# A minibinder against ant geranylgeranyl pyrophosphate synthase

A positively charged arginine stands out from the leucines, isoleucines and aromatic residues along one helical face of the target, geranylgeranyl pyrophosphate synthase from ants (Formicidae). The binder is a 65-residue miniprotein that lays two helices across this face.

Target sequence, possibly a single domain of the enzyme: MSLNKIAPFYYSMKGDKAEDDKLLEPVNYILQVPGKQIRQKLVQAFNYWLKIPDDKIQTIEEIVEMCHNSSLLIDDIQDNSVLRRSIPVAHSIYGIPAVINTANYIIFITLERAISLQHPAVNGKHFTIIIS

Starting binder sequence: GKFYRFIEYIIIIIVIITVYEDNKEERKERGEEEDDEEGAKALILLGHALMLVDYIDRIDDDDDQ

Predicted structure:
């Protein structure tokens, strides 16, 4: 059985890969159960009209996935869930502090990816709004 | 969780808008597409579709994505 290789876009462009592996363990854990990727499919379908190039649309889909998975980790903690997709929730294995750290770290990776999509002429106005 | 999901949704929408506008500007600089009324409408509809999916996922409380 081959696992889906999702990890590369979750890694920081400037970070230590070994430290990133440790920070990302909780999200890699929930990724073992595949999603339907409905949000990604919607982005692809609407791109017929948006006309965003394939490389940039791929990055948007990765951002969409990262945001969704980080929200799942936090939702399970806040809801005191026991299971997610029929497996134990990540925080029951890694502890709540670690899972919160993972979720927050993913937000910064998302922002890093968003910056990589922009040209210098369009500065970080939207980026500043997200942070503030 | 509803607060965190709302923040995530806002981030996604801002990223899509930013990339869409940047791509439109680049195409204009190359002398390509000038009018993008359909693209603008599609962007608004995509935002609504993503919001609806997020709402349905919360109601279903099942396998999402």
């Amino acid at each position: 059985m081959s696992l889906n290789k999702i990890a590369p876009f979750y890694y920081s462009m400037k970070g230590d890969k070994a430290e990133d592996d440790k920070l990302l363990e909780p999200v890699n854990y929930i990724l073992q159960v595949p999603g339907k990727q409905i949000r990604q499919k919607l982005v692809q379908a609407f791109n017929y009209w948006l006309k965003i190039p394939d490389d940039k649309i791929q990055t948007i889909e990765e951002i969409v996935e990262m945001c969704h998975n980080s929200s799942l980790l936090i939702d399970d903690i806040q809801d005191n869930s026991v299971l997610r997709r029929s497996i134990p929730v990540a925080h029951s294995i890694y502890g709540i502090p670690a899972v919160i750290n993972t979720a927050n770290y993913i937000i910064f990776i998302t922002l890093e990816r968003a910056i990589s999509l922009q040209h210098p002429a369009v500065n970080g106005k939207h980026f500043t709004i997200i942070i503030s | 969780g509803k607060f965190y999901r709302f923040i995530e949704y806002i981030i996604i929408i801002i990223v899509i808008i930013t990339v869409y506008e940047d791509n439109k500007e680049e195409r204009k600089e190359r002398g390509e597409e000038e009018d993008d009324e359909e693209g603008a409408k599609a962007l608004i509809l995509l935002g609504h579709a993503l919001m609806l999916v997020d709402y349905i996922d919360r109601i279903d409380d099942d396998d999402d994505q």

All structures and effects here come from comparing computed models, and none is measured. Replacements are always in the binder, and each design is compared with the working design, the best one up to that point.

## I16K

The replacement is I16K, and the binder's predicted hold on the target is far looser. I16, in the first helix, rests against target I60, and with lysine there the model finds no dependable placement for the binder. The likely cause is a charge brought into a hydrophobic contact, where it loses water and gains no partner.

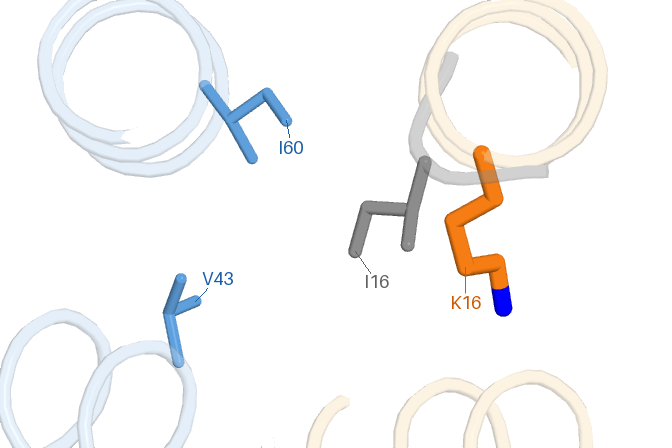
I16K beside target V43 and I60, with the old side chain in gray, the new one in orange and target residues in blue. The close-ups each come from a single predicted structure, whose polar contacts are dashed; the discussion ignores those that don't recur across predictions.

## Y4T and A42Y

The complex with the Y4T and A42Y variant is predicted to be much weaker than with the working design. Y4, early in the first helix, lies against target S70, S71, I74 and I107 and hydrogen-bonds to the backbone of target A103. A42, in the second helix, touches target W49.

The variant's binding mode is uncertain. Threonine may be too short to cover the first site, or tyrosine too bulky for the second, and this pair cannot separate the two.

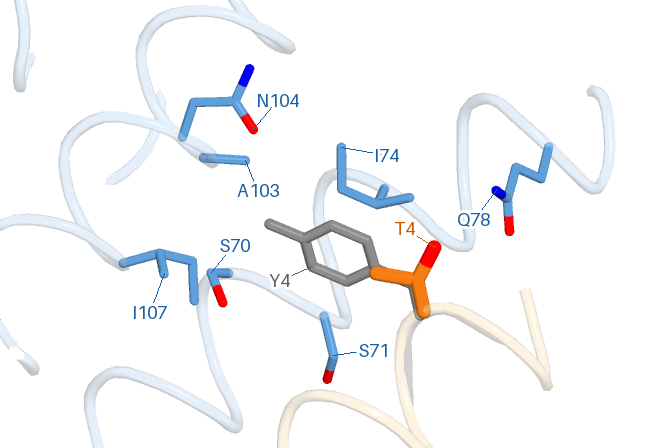
Y4T with target S70, S71, I74, A103 and I107 among the surrounding residues.

## D64N

Grafting D64N onto the working design leaves its predicted grip about the same. D64, in the C-terminal loop, forms a salt bridge with target R85. Neutral asparagine gives this up and only brushes target K36, I38 and H68. The bridge appears dispensable, perhaps because water competes well for charges on a flexible tail. D64 stays.

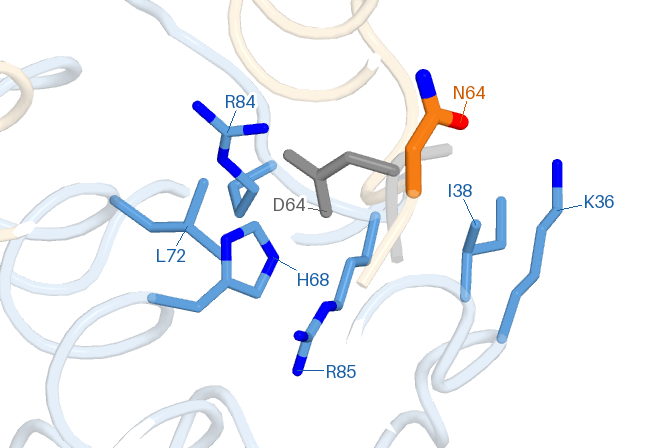
D64N near target K36, I38, H68, R84 and R85.

## R5Y and L46G

Here R5Y and L46G are examined together, and predicted binding is greatly diminished. R5, in the first helix, pairs with target D75 while sitting near the like charge of target R39. L46, in the second helix, nestles among target L42, V43 and F46.

No reliable complex emerges. Tyrosine cannot keep the salt bridge, while glycine removes a hydrophobic side chain and tends to destabilize helices, so either could be responsible.

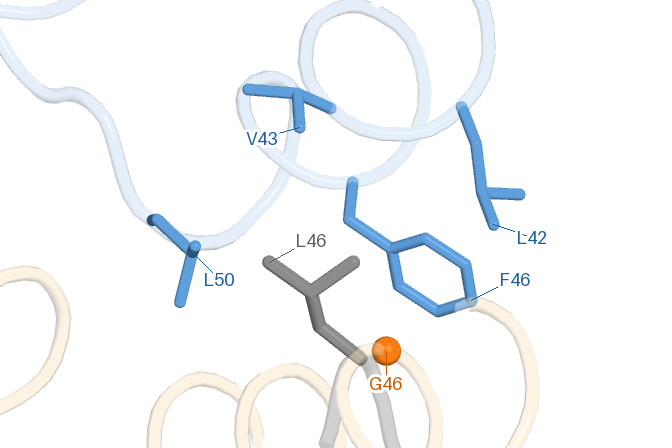
L46G facing target L42, V43, F46 and L50.

## V19W

Against the target, the V19W form is predicted to perform far worse than the working design. V19, in the first helix, fits among target I52, K56, I60 and L117. With tryptophan, the model cannot settle on how the binder sits. Both residues are hydrophobic, so size is the probable difficulty: a pocket that suits valine may have no room for a double ring.

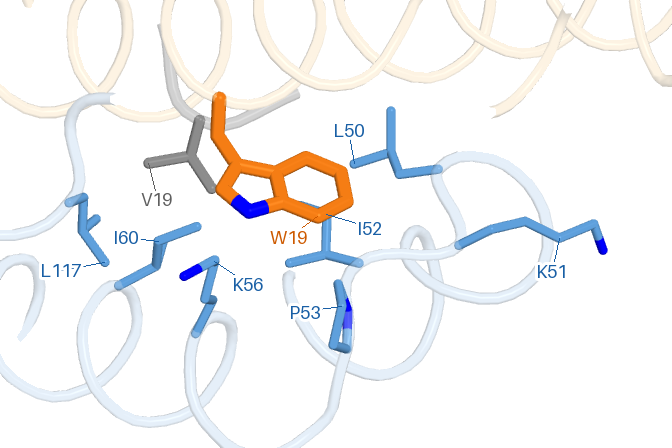
V19W surrounded by target residues including I52, K56, I60 and L117.

## Y20K

The Y20K variant is expected to bind much more weakly than the working design. The ring of Y20, in the first helix, leans on target L50, whereas lysine hydrogen-bonds to that residue's backbone. Elsewhere, binder R5 reaches target S71, binder A42 reaches target L50, and binder R58 pairs with target D79. These gains do not compensate, which suggests that the nonpolar cover tyrosine provides is worth more.

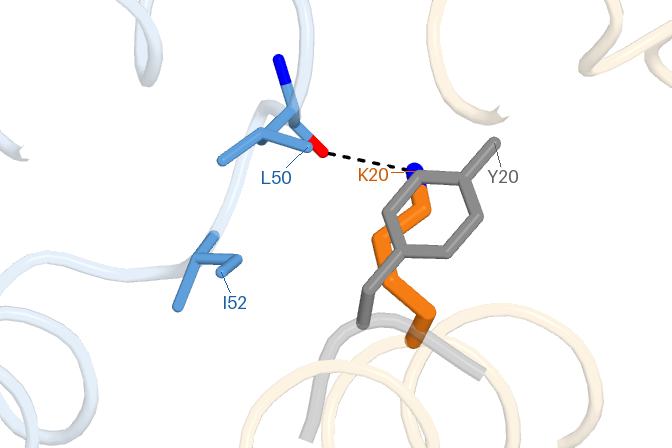
Y20K next to target L50 and I52.

## R58Y

With the replacement R58Y, the predicted hold on the target is tighter. Position 58, in the second helix, makes no lasting contact with the target as either arginine or tyrosine, so the contacts do not explain the gain. An indirect effect on the binder's shape or charge is possible. R58Y becomes part of the working design.

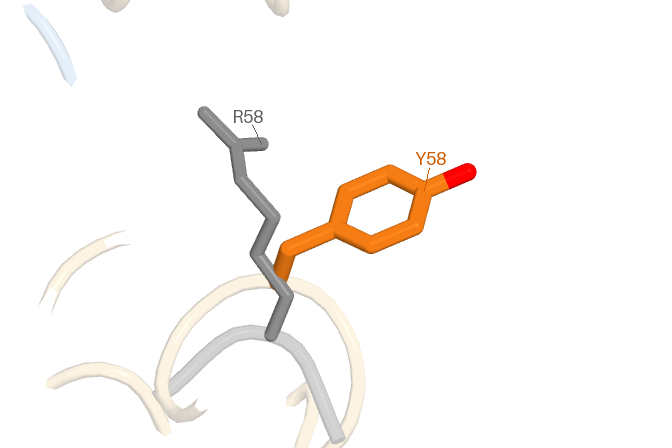
R58Y, with no target residue close enough to be drawn.

## Y4I and D57E

The complex with the Y4I and D57E variant is modelled to be about as tight as with the working design. In the current model, Y4 touches target I74 and hydrogen-bonds to target N104. Isoleucine loses that bond but lies against target S71, I74 and D75. In the second helix, E57 keeps the salt bridge that D57 makes with target R39.

Binder G1 also gains a backbone hydrogen bond to target D79, and binder E8 one through its contact with target H68. Retaining hydrophobic bulk at 4 and an acid at 57 seems sufficient, though the effects could offset each other. Neither replacement is kept.

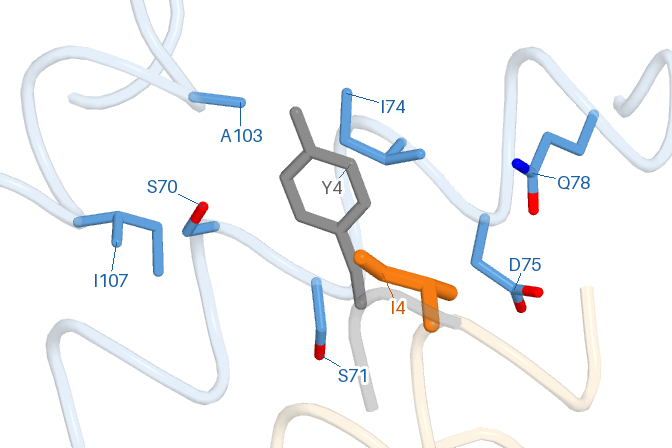
Y4I with target S71, I74, D75 and I107 among its neighbors.

## V15F and A49V

Grafting V15F and A49V onto the working design loosens its predicted grip. V15, in the first helix, touches target F127 in the current model, while phenylalanine spreads over target T59, I60, I63, A114 and L117. Position 49, in the second helix, meets target L42 as either alanine or valine.

Binder Y4 and I7 also reach target I107, and binder I11 reaches target T110. Broader contact evidently need not mean a better fit. The larger side chains may shift the helices, and valine favors a helix less than alanine does, but neither replacement is isolated.

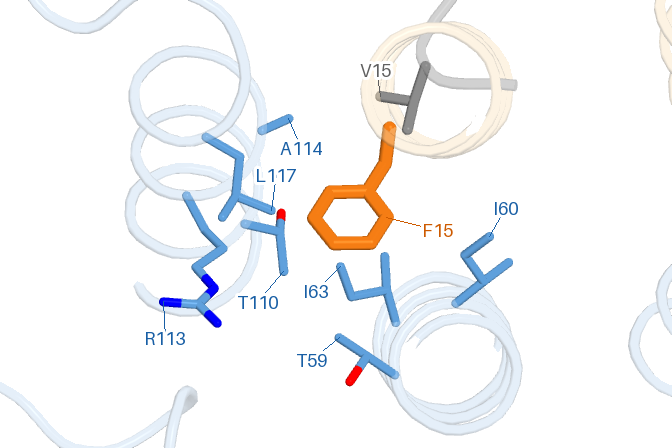
V15F among target residues including T59, I60, I63, A114 and L117.

## G1L and N23V

Here G1L and N23V are examined, and predicted binding is essentially unaffected. The backbone of G1, at the N-terminus, hydrogen-bonds to target Q78, while leucine makes no steady contact. N23, in the first helix, hydrogen-bonds to the backbone of target K51 and touches target P53. Valine keeps only the proline contact.

Binder R27 now bonds to that same K51 backbone, which may make up for the loss, and binder Y4 gains contact with target I107. The working design is unchanged.

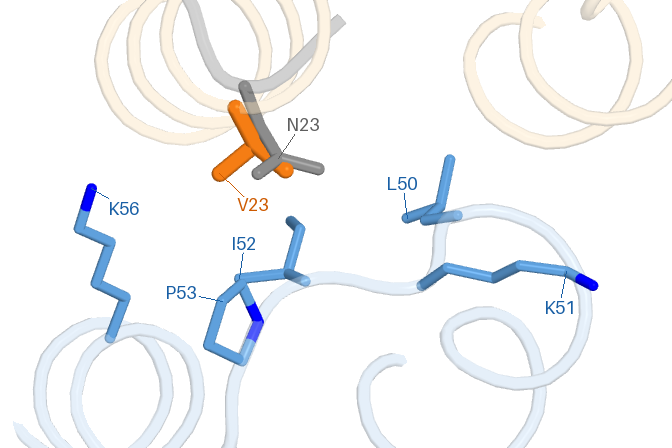
N23V beside target K51, P53 and nearby residues.

## L46P and D63N

Against the target, the form carrying L46P and D63N is predicted to do far worse than the working design. L46 fills the patch formed by target L42, V43 and F46, whereas D63, in the tail, has no stable partner. The variant cannot be placed with confidence. Proline is the likelier culprit, since it interrupts helical hydrogen bonding as well as removing the leucine, but the two replacements are not tested apart.

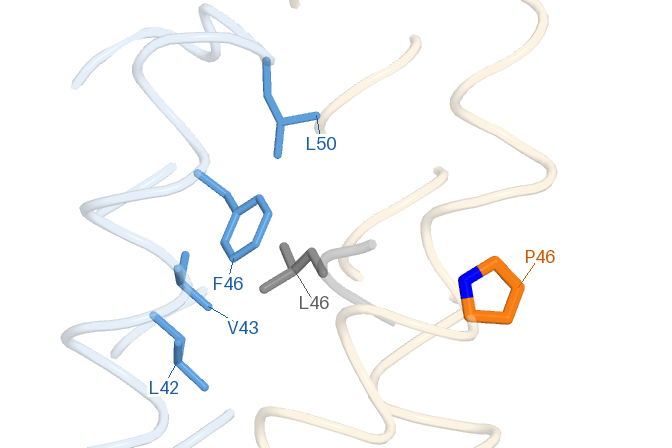
L46P laid onto the earlier design's pose, near target L42, V43, F46 and L50.

## R5G and L46N

The variant with R5G and L46N will presumably bind much more weakly than the working design. R5 lies against target D75 and forms a salt bridge with it, which glycine cannot do. Asparagine is near leucine in size but would present a polar amide to target L42, V43 and F46. The model gives no trustworthy arrangement, and either loss could account for that.

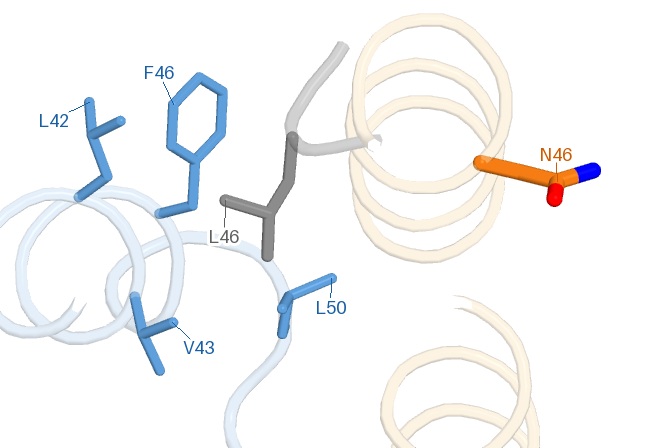
L46N superimposed on the earlier design's pose, with target L42, V43, F46 and L50.

## K24R

The replacement K24R makes the predicted hold neither tighter nor looser. This first-helix position has no persistent target contact with either side chain, and the positive charge is preserved, so little change is unsurprising. A new contact between binder D63 and target R84 brings no evident benefit. K24 stays.

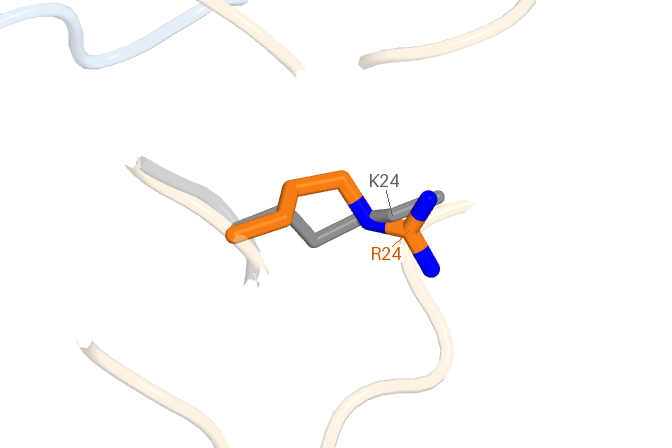
K24R, with no target residue near enough to appear.

## Y20W and E38S

The complex with the Y20W and E38S variant is predicted to be less tight than with the working design. Tryptophan keeps the contact that Y20 makes with target L50 and adds a hydrogen bond to its backbone. Position 38, in the second helix, only grazes target W49 as glutamate or serine.

Binder A42 gains contact with target L50, but binder E26 loses its salt bridge to target K56. The larger ring may nudge the first helix out of position, although serine could also contribute. As with lysine at 20, the added backbone bond comes without an overall gain.

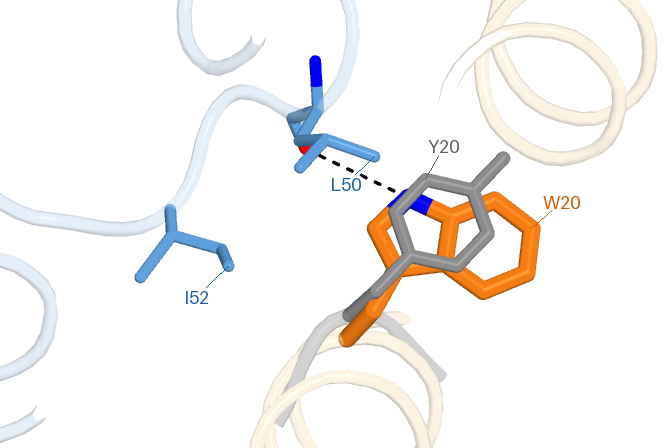
Y20W alongside target L50 and I52.

## L43E and D62Y

Grafting L43E and D62Y onto the working design greatly loosens its predicted grip. L43, in the second helix, sits against target L50, while D62, in the tail, makes only glancing contact with target R84. The binder's position becomes uncertain. A carboxylate pressed against leucine is the more plausible cause, though a contribution from tyrosine cannot be excluded.

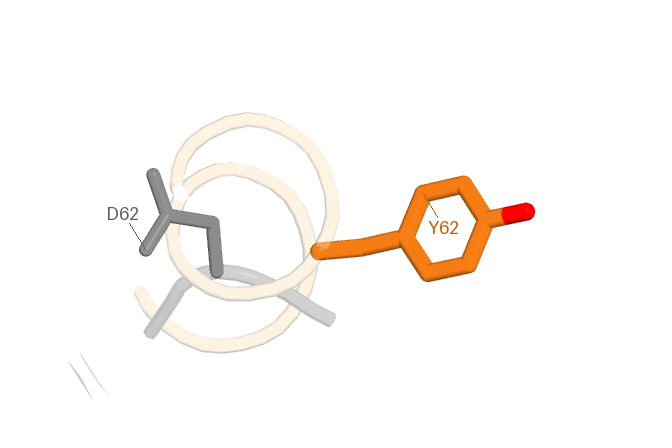
D62Y, with no target residue within drawing range.

## K2A and L46Y

Here K2A and L46Y are examined, and computed binding is sharply diminished. K2, near the N-terminus, forms a salt bridge with target D79, whereas alanine only skims target Q78. Tyrosine at 46 still meets target L42, V43 and F46, as leucine does.

The surroundings shift, however. Binder A49 loses target L42, binder I11 takes over from I12 against target C67, and binder E8 reaches target R39 and H68. This suggests that the ring is accommodated by rearranging the interface, but the lost salt bridge may matter too.

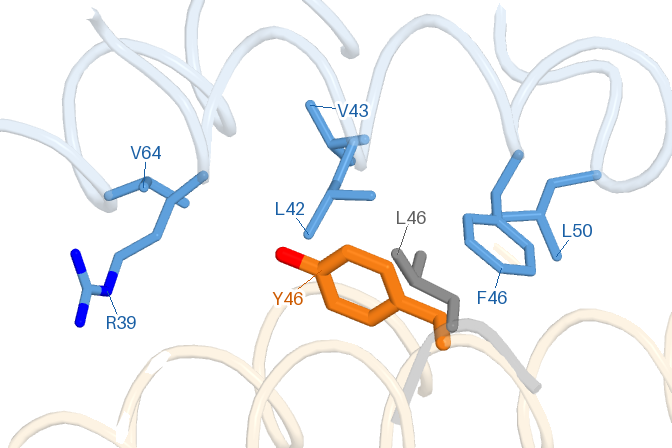
L46Y with target R39, L42, V43, F46, L50 and V64.

## E8A and E34V

Against the target, the form with E8A and E34V is predicted to perform better than the working design. E8, in the first helix, touches target C67 and I107 and hydrogen-bonds to target S70 and S71. Alanine retains only the C67 contact. Position 34, in the loop between the helices, stays clear of the target before and after.

Binder K2 gains a salt bridge with target D75, and binder Y4 now lies against target S70 and bonds to the backbone of target A103. Removing a partly buried charge may let the helix seat more comfortably, though the credit belongs to the pair. Both replacements enter the working design.

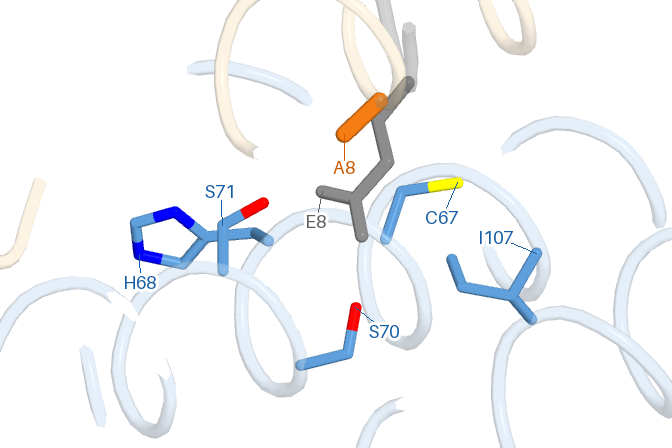
E8A facing target C67, H68, S70, S71 and I107.

## L46R

The L46R variant is expected to show far weaker binding than the working design. Arginine replaces the leucine lodged among target L42, V43 and F46, and no credible binding mode remains. Because this replacement stands alone, it shows that position 46 itself is sensitive. A long, charged side chain probably suits this hydrophobic patch poorly.

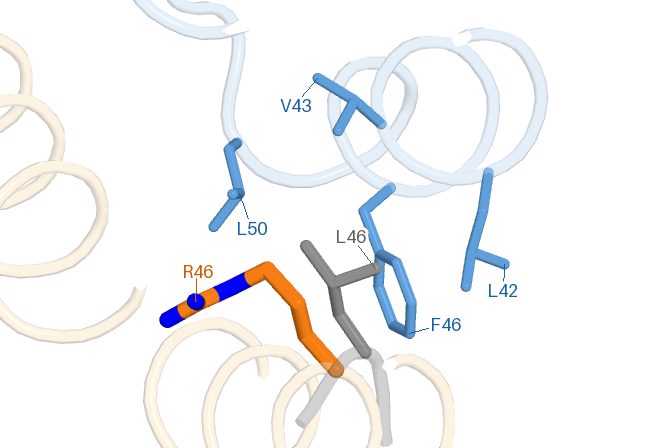
L46R opposite target L42, V43, F46 and L50.

## The resulting design

The best design overall carries R58Y, E8A and E34V. It is predicted to bind far better than the starting design, and its interface is modelled with confidence.

Final binder sequence: GKFYRFIAYIIIIIVIITVYEDNKEERKERGEEVDDEEGAKALILLGHALMLVDYIDYIDDDDDQ

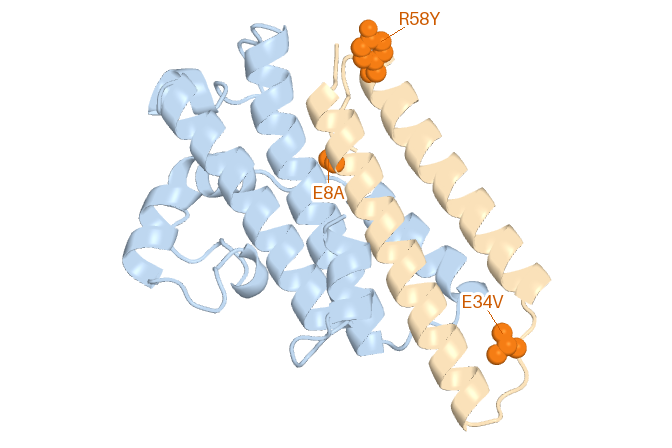
The whole final complex, with the target in pale blue, the binder in pale orange and the side chains that differ from the start as orange spheres.

## What the target wants from a binder

The predictions favor a hydrophobic core of well-fitted side chains: binder I16 against target I60, compact V19 among target I52, I60 and L117, Y20 over target L50, and L46 among target L42, V43 and F46. Lysine at 16 or 20, tryptophan at 19 and arginine at 46 are each very costly alone. Evidence from paired replacements also supports keeping binder V15, A42, L43 and A49, a sizeable hydrophobic residue at 4, and alanine at 8 facing target C67.

Around this core, the favored model has complementary charges, with binder D54 and D57 at target R39, binder K2 and R5 at target D75, and binder E26 at target K56. Their separate contributions are unresolved. Binder positions 1, 23, 24 and 64 appear tolerant, and tyrosine is favored at 58 despite lying off the interface.

The predictions argue against putting charges, oversized rings or helix-breaking residues in the core, and against judging a replacement by the new contacts it makes.